# Substitutions in a minibinder against a bacterial protein-tyrosine-phosphatase

Target phosphatase: MKKILFVCHGNICRSPMAEFVMKALVQEAGRADEISVTSKAMHTDEIGSDTHYGTREVLRVHGIPFTKRSAALMQRSDYDTYDYIVGMDRENMRDLDRLTGGDPAGKTYKLLSFIGERRDVADPWYTGDFETTYRDVNAGCRALLAQICGENSGNA

Starting minibinder, 64 residues: SEEERRRFIENLRRIHERNVREEPRSEEEINRMIPRIRRYLEERYGFRLEDIYFEDGRFHFIFR

The predicted pose of the binder on its target:
């Protein structure tokens, strides 16, 4: 079982979007018994809140199922639990570095690195543009899934 | 230009007012939003803000 954790600042916009997109991709690939997906926050701002209205709308528009869930803070113990810990932007990667003591197991990633890019997934909490964020999240998630399922996943 | 800055601030105001309207928040929760919005404007765009406050369903931006 490969365990994936997506993180963002508040766990209401980007990381729940990635969670639900990846769950749908995993189901579509027939890998739901092999890959589990969740998401958490790096900060306490939104703890307890459901997925943001804008994220729910964009998921609905693209036909991606989602369920009610509550924003939860990533704990240090989560580092031992998950195989892939994926942030959205440079701030998330700094937060992860701080929380994990420098990522000694080498399992934290920025999402768009899976498509070979150094840029961030934009935060629609500020931009208002959930569609652009969705397309980047979808591209990154598809590449991550391909890596997990492909000839190089699991051989590291 | 000053007109482009005004439109940008108005757009950002509308986004955050919609967020509060669509996901109702306590006064304490709204007050936690303000430092985050301030940091975004100051650090990313270089605005100099004297104050930001939320009153009667509106975000108010006071520039220096």
């Amino acid at each position: 079982m490969k365990k994936i954790l997506f993180v963002c600042h508040g766990n209401i916009c980007r990381s729940p979007m990635a969670e639900f997109v990846m769950k749908a991709l995993v189901q579509e690939a027939g890998r739901a018994d092999e890959i589990s997906v969740t998401s958490k926050a790096m900060h306490t701002d939104e703890i307890g809140s459901d997925t943001h209205y804008g994220t729910r709308e964009v998921l609905r528009v693209h036909g991606i199922p989602f369920t009610k869930r509550s924003a939860a803070l990533m704990q240090r113990s989560d580092y031992d639990t998950y195989d892939y810990i994926v942030g959205m932007d440079r701030e998330n990667m700094r937060d992860l570095d701080r929380l994990t003591g420098g990522d000694p197991a080498g399992k934290t990633y920025k999402l768009l690195s899976f498509i070979g890019e150094r840029r961030d997934v934009a935060d629609p909490w500020y931009t208002g543009d959930f569609e652009t964020t969705y397309r980047d999240v979808n591209a990154g998630c598809r590449a991550l899934l391909a890596q997990i399922c492909g000839e190089n996943s699991g051989n590291a | 230009s000053e007109e482009e800055r005004r439109r940008f601030i108005e757009n950002l105001r509308r986004i955050h007012e919609r967020n509060v309207r669509e996901e109702p928040r306590s006064e304490e929760e709204i007050n936690r939003m303000i430092p985050r919005i301030r940091r975004y404007l100051e650090e990313r765009y270089g605005f100099r803000l004297e104050d930001i406050y939320f009153e009667d369903g509106r975000f108010h931006f006071i520039f220096r």

The target site included a helical stretch containing Pro124, Trp125, Tyr126 and Thr127, flanked by loop residues Asp123 and Gly128. Nearby lay helical Tyr53 and loop residues His9, Asp45, Glu46 and His52. The binder met this surface with its first two helices and the loop between them. All structures and binding effects here were computed, not measured in a laboratory.

## 1. p.Leu12Phe and p.Ile37Trp

The p.Leu12Phe, p.Ile37Trp candidate showed reduced predicted binding relative to the starting design. Binder Leu12 had rested against target Tyr126, and binder Ile37 against target Trp125. With both enlarged to aromatics, no reliable complex was modelled. Crowding was plausible, but could not be assigned to either substitution.

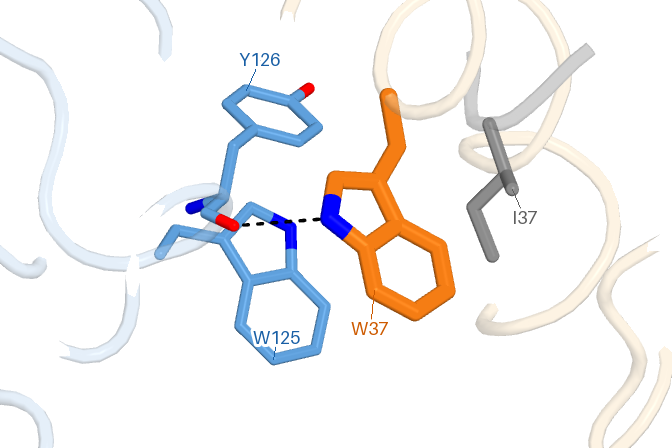
Substitution p.Ile37Trp beside target Trp125 and Tyr126, with the old side chain gray, the new one orange and target residues blue. Each close-up shows one of several predicted models, with close polar atoms joined by dashes; only those that persist from model to model count as bonds in the text.

## 2. p.Asn31Gln

Binding was modelled for p.Asn31Gln, which hurt it. Binder Asn31, in helix 2, had made no consistent target contact, yet lengthening it left the complex uncertain. The contacts offered no explanation.

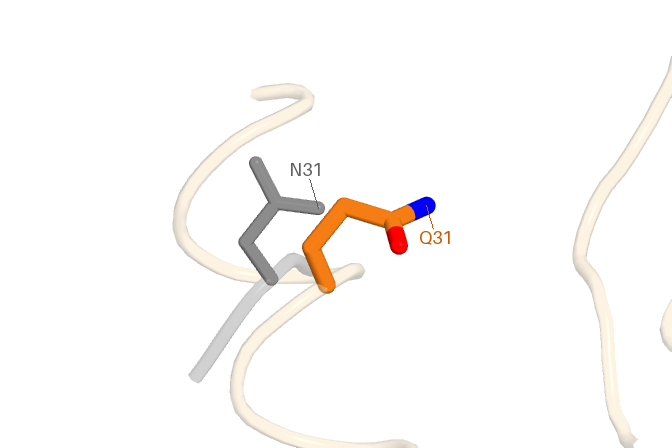
Substitution p.Asn31Gln, with no target residue close enough to draw.

## 3. p.Arg32Leu

The substitution p.Arg32Leu was expected to weaken binding. Binder Arg32 had only grazed target Asp45, and the leucine candidate had no dependable placement. Losing a positive charge near that acidic loop may have mattered.

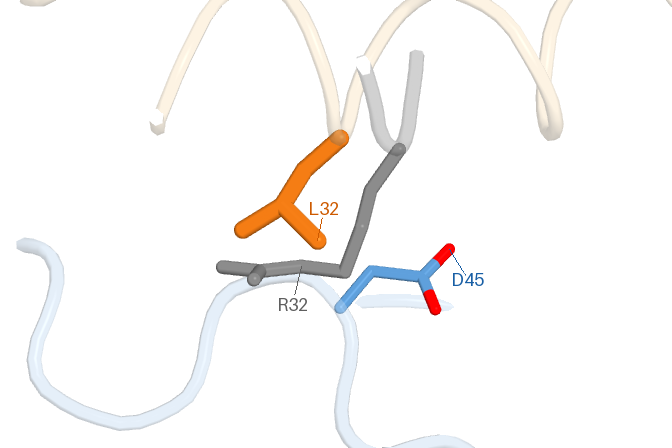
Substitution p.Arg32Leu near target Asp45.

## 4. p.Ile15Val and p.His16Ala

The p.Ile15Val, p.His16Ala candidate showed improved predicted binding and became the current lead. In helix 1, Val15 kept isoleucine's contacts with target Thr127 and Gly128 and added Tyr126, while Ala16 still touched target Trp125. Binder Asn19 now lay against Trp125 too; binder Arg36 left that ring and hydrogen-bonded to target His9. Smaller side chains may have let the helix settle closer, though their contributions were inseparable.

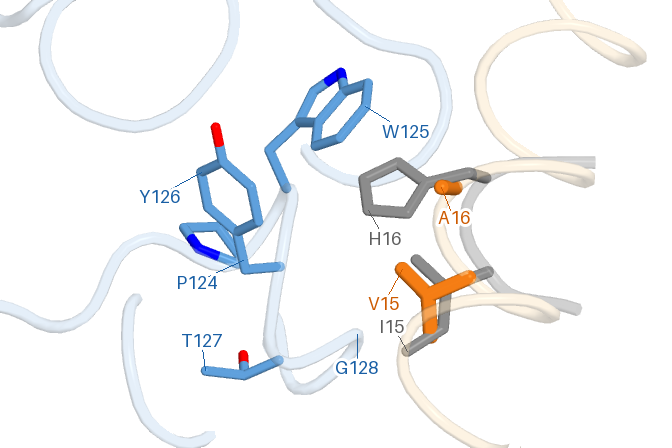
Substitutions p.Ile15Val and p.His16Ala beside target Pro124 through Gly128.

## 5. p.Val15Phe

Binding was modelled for p.Val15Phe, which hurt it severely. Binder Val15 had fitted against target Tyr126, Thr127 and Gly128, whereas phenylalanine gave no trustworthy arrangement. Packing against a glycine means approaching the backbone closely, which probably left little room for a ring.

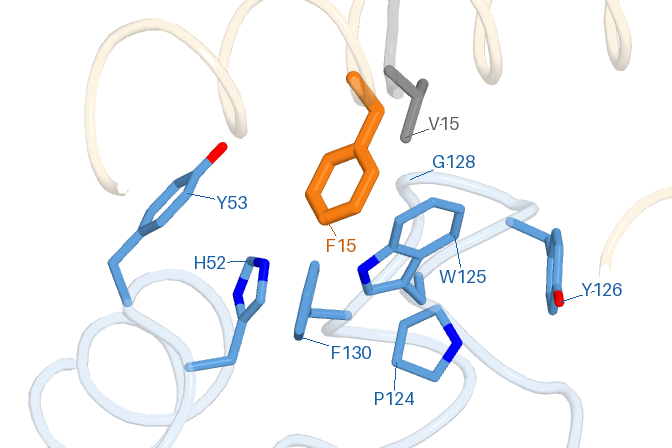
Substitution p.Val15Phe among target His52, Tyr53, Pro124, Trp125, Tyr126, Gly128 and Phe130.

## 6. p.Arg18Gly

The substitution p.Arg18Gly was expected to weaken binding. Binder Arg18 had lain against target Tyr53 and hydrogen-bonded to it; glycine scarcely reached it. Lost packing and glycine's poor helix propensity may have outweighed a new salt bridge between binder Arg36 and target Asp45.

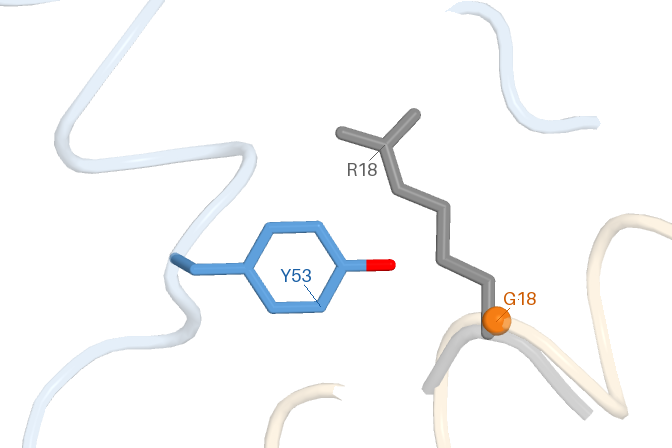
Substitution p.Arg18Gly beside target Tyr53.

## 7. p.Asn11Arg and p.Ile37Leu

The p.Asn11Arg, p.Ile37Leu candidate showed greatly reduced predicted binding. Binder Asn11 had brushed target Thr127, and binder Ile37 had contacted target Trp125. The new complex was too uncertain to interpret, so either the long cation or the differently branched hydrophobe could have been responsible.

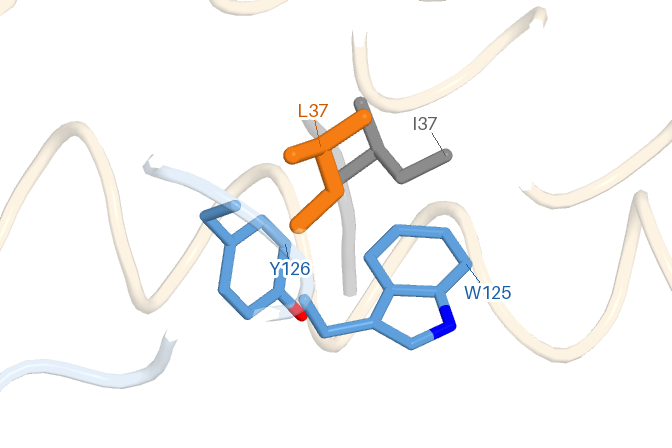
Substitution p.Ile37Leu beside target Trp125 and Tyr126.

## 8. p.Met33Phe and p.Tyr40Glu

Binding was modelled for p.Met33Phe with p.Tyr40Glu, which together hurt it badly. In helix 2, Met33 had pressed against target Trp125 and Tyr40 against target Tyr126. No convincing complex emerged. A rigid ring replacing flexible methionine, or a charge replacing an aromatic, could each have disrupted this packing.

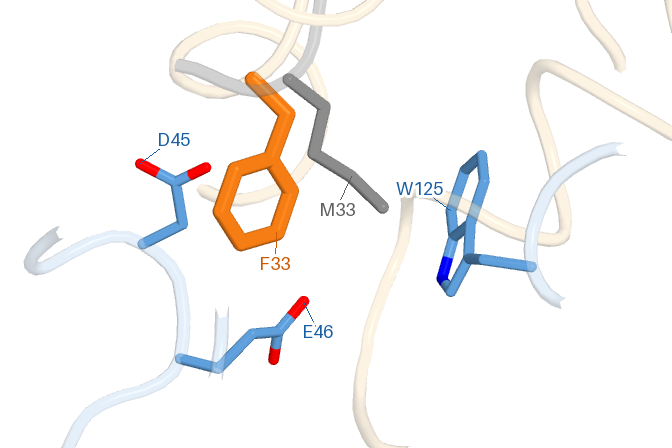
Substitution p.Met33Phe, laid onto the earlier design's pose, near target Asp45, Glu46 and Trp125.

## 9. p.Asn19Gln

The substitution p.Asn19Gln was expected to improve binding greatly and was carried into the current lead. Binder Asn19 had hydrogen-bonded to target His52 and the Trp125 backbone, and rested against Trp125. Glutamine kept these interactions, added a hydrogen bond to Trp125, and packed against target His52 and Tyr53. Its extra methylene apparently helped it span both parts of the site.

Elsewhere, binder Arg36 regained Trp125 and paired with target Glu46 but lost its His9 hydrogen bond, while binder Ala16 left Trp125.

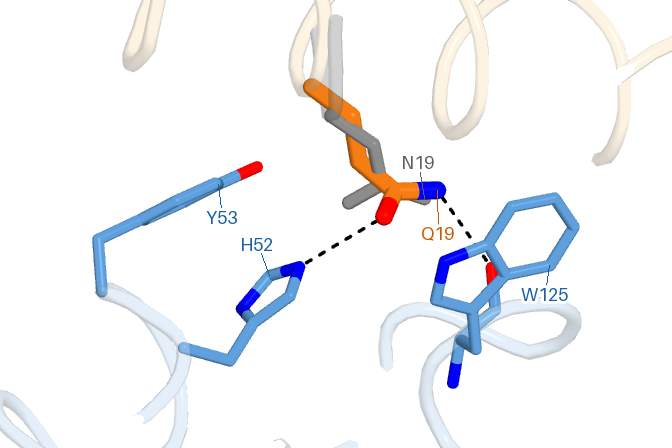
Substitution p.Asn19Gln among target His52, Tyr53 and Trp125.

## 10. p.Glu23Met and p.Tyr45Arg

The p.Glu23Met, p.Tyr45Arg candidate showed improved predicted binding and became the current lead. In the binder's loop, Glu23 had touched target Tyr53 and formed a salt bridge with target Arg56. Methionine gave up that bridge and lay against target His52 and Tyr53, rings that suit a flexible nonpolar chain. Binder position 45 made no lasting contact before or after, but its contribution could not be excluded.

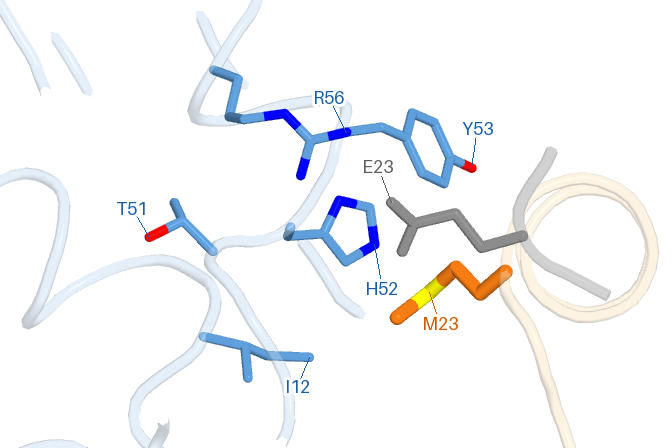
Substitution p.Glu23Met near target Ile12, Thr51, His52, Tyr53 and Arg56.

## 11. p.Gln19Asn

Binding was modelled for p.Gln19Asn, which hurt it sharply. The shorter amide lost glutamine's added hydrogen bond to target Trp125 and its packing on target His52 and Tyr53, while binder Arg36 slipped off Trp125. Contacts gained by binder Ala16, Arg18 and Met23 did not compensate. This reversal supported the inference that reach mattered at position 19.

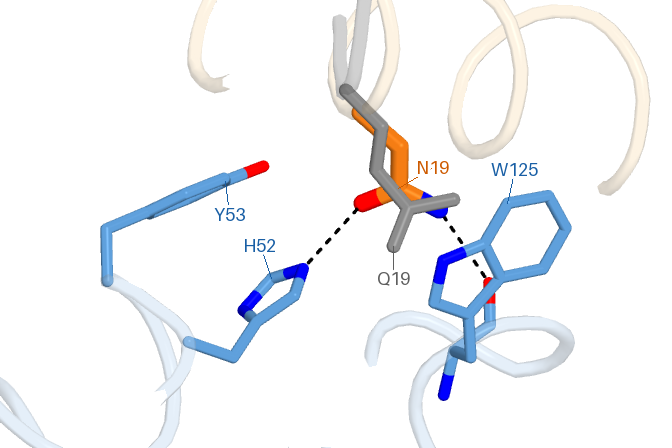
Substitution p.Gln19Asn among target His52, Tyr53 and Trp125.

## 12. p.Arg36Ile

The substitution p.Arg36Ile was expected to weaken binding greatly. Binder Arg36 had formed salt bridges with target Asp45, Glu46 and Asp123, packed against His9, Trp125 and Tyr126, and hydrogen-bonded to Tyr126. Isoleucine merely touched Asp45 and Trp125, and binder Gln19 lost target Tyr53. This acidic, aromatic pocket seemed to need arginine's length and charge.

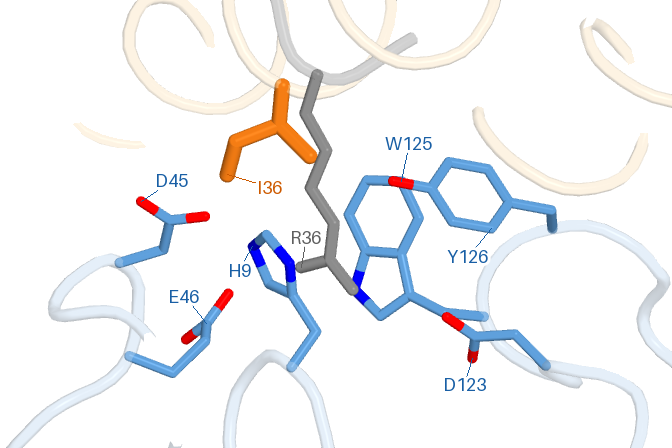
Substitution p.Arg36Ile among target His9, Asp45, Glu46, Asp123, Trp125 and Tyr126.

## 13. p.Arg32His and p.Tyr40Leu

The p.Arg32His, p.Tyr40Leu candidate showed much reduced predicted binding. Binder His32 skimmed target Asp45, where Arg32 had by now made no stable contact, and binder Arg36 lost its Asp45 bridge. Binder Leu40 still met target Tyr126, but perhaps less effectively than a broad ring. Neither substitution was tested alone.

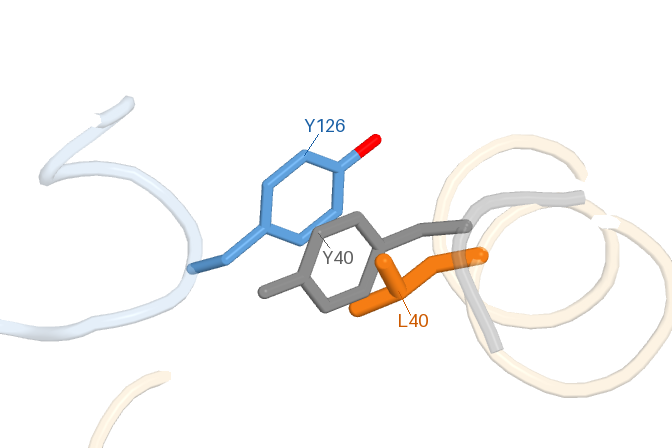
Substitution p.Tyr40Leu beside target Tyr126.

## 14. p.Val15Gln

Binding was modelled for p.Val15Gln, which hurt it substantially. Like valine in the current lead, glutamine touched target Gly128, but binder Leu12 lost target Tyr126. Together with the phenylalanine result, this suggested a tight space suited to a compact hydrophobe.

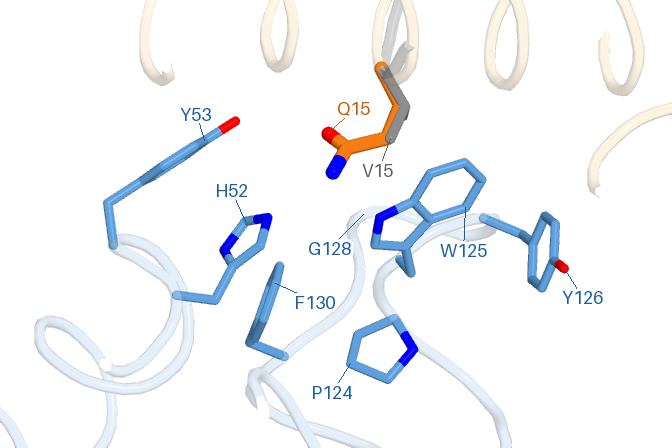
Substitution p.Val15Gln among target His52, Tyr53, Pro124, Trp125, Tyr126, Gly128 and Phe130.

## 15. p.Pro35Arg

The substitution p.Pro35Arg was expected to improve binding and joined the current lead. Neither residue contacted the target consistently, and binder Arg36 lost its bridge to target Asp45, so the contacts did not explain the gain. Proline lacks a backbone amide hydrogen, and replacing it may have steadied helix 2.

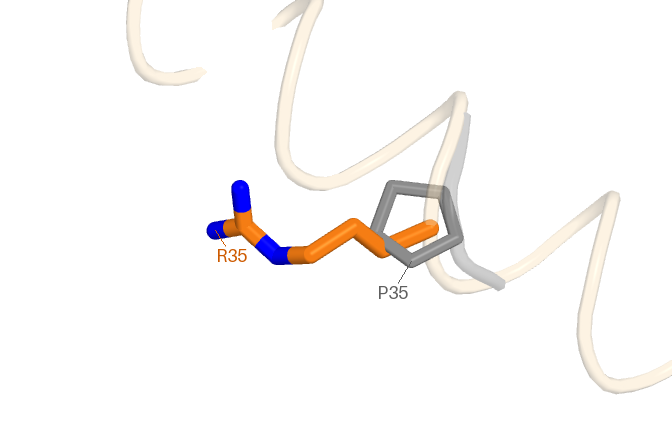
Substitution p.Pro35Arg, with no target residue close enough to draw.

## 16. p.Arg18Glu

The p.Arg18Glu candidate showed essentially unchanged predicted binding and was not kept. Glutamate lay against target Tyr53 as arginine had, and binder Arg32 gained a hydrogen bond to the target Asp45 backbone. Given the glycine result, having a side chain against Tyr53 seemed more important than its charge.

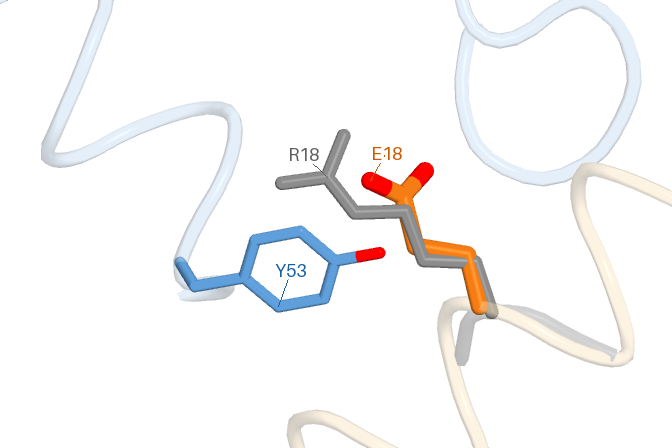
Substitution p.Arg18Glu beside target Tyr53.

## The final design

Candidate 15 was best overall, with a confidently modelled interface and far better predicted binding than the start. It carried p.Ile15Val, p.His16Ala, p.Asn19Gln, p.Glu23Met, p.Pro35Arg and p.Tyr45Arg.

Final sequence: SEEERRRFIENLRRVAERQVREMPRSEEEINRMIRRIRRYLEERRGFRLEDIYFEDGRFHFIFR

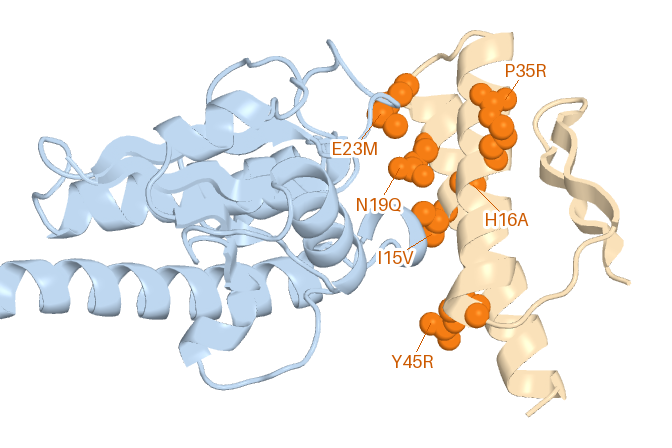
The final complex, with the target pale blue, the binder pale orange and side chains differing from the start as orange spheres.

## What this target wants from a binder

The predictions favored glutamine at binder position 19, bridging target His52, Tyr53 and Trp125, and arginine at 36, reaching target Asp123 and the neighboring rings. Position 15 suited a compact hydrophobe against target Gly128, and 18 a long side chain of either charge against target Tyr53.

The favored design also surrounded target Trp125 and Tyr126 with binder Leu12, Met33, Ile37 and Tyr40, although these were only tested in paired substitutions. Ala16, Met23 and Arg45 likewise arrived in pairs, whereas Arg35 helped alone, without a steady target contact.

The predictions argued against a bulky or long polar side chain at 15, glycine at 18, a shorter amide at 19 and a short hydrophobe at 36. Even peripheral positions 31 and 32 were better left unchanged than given the replacements tried.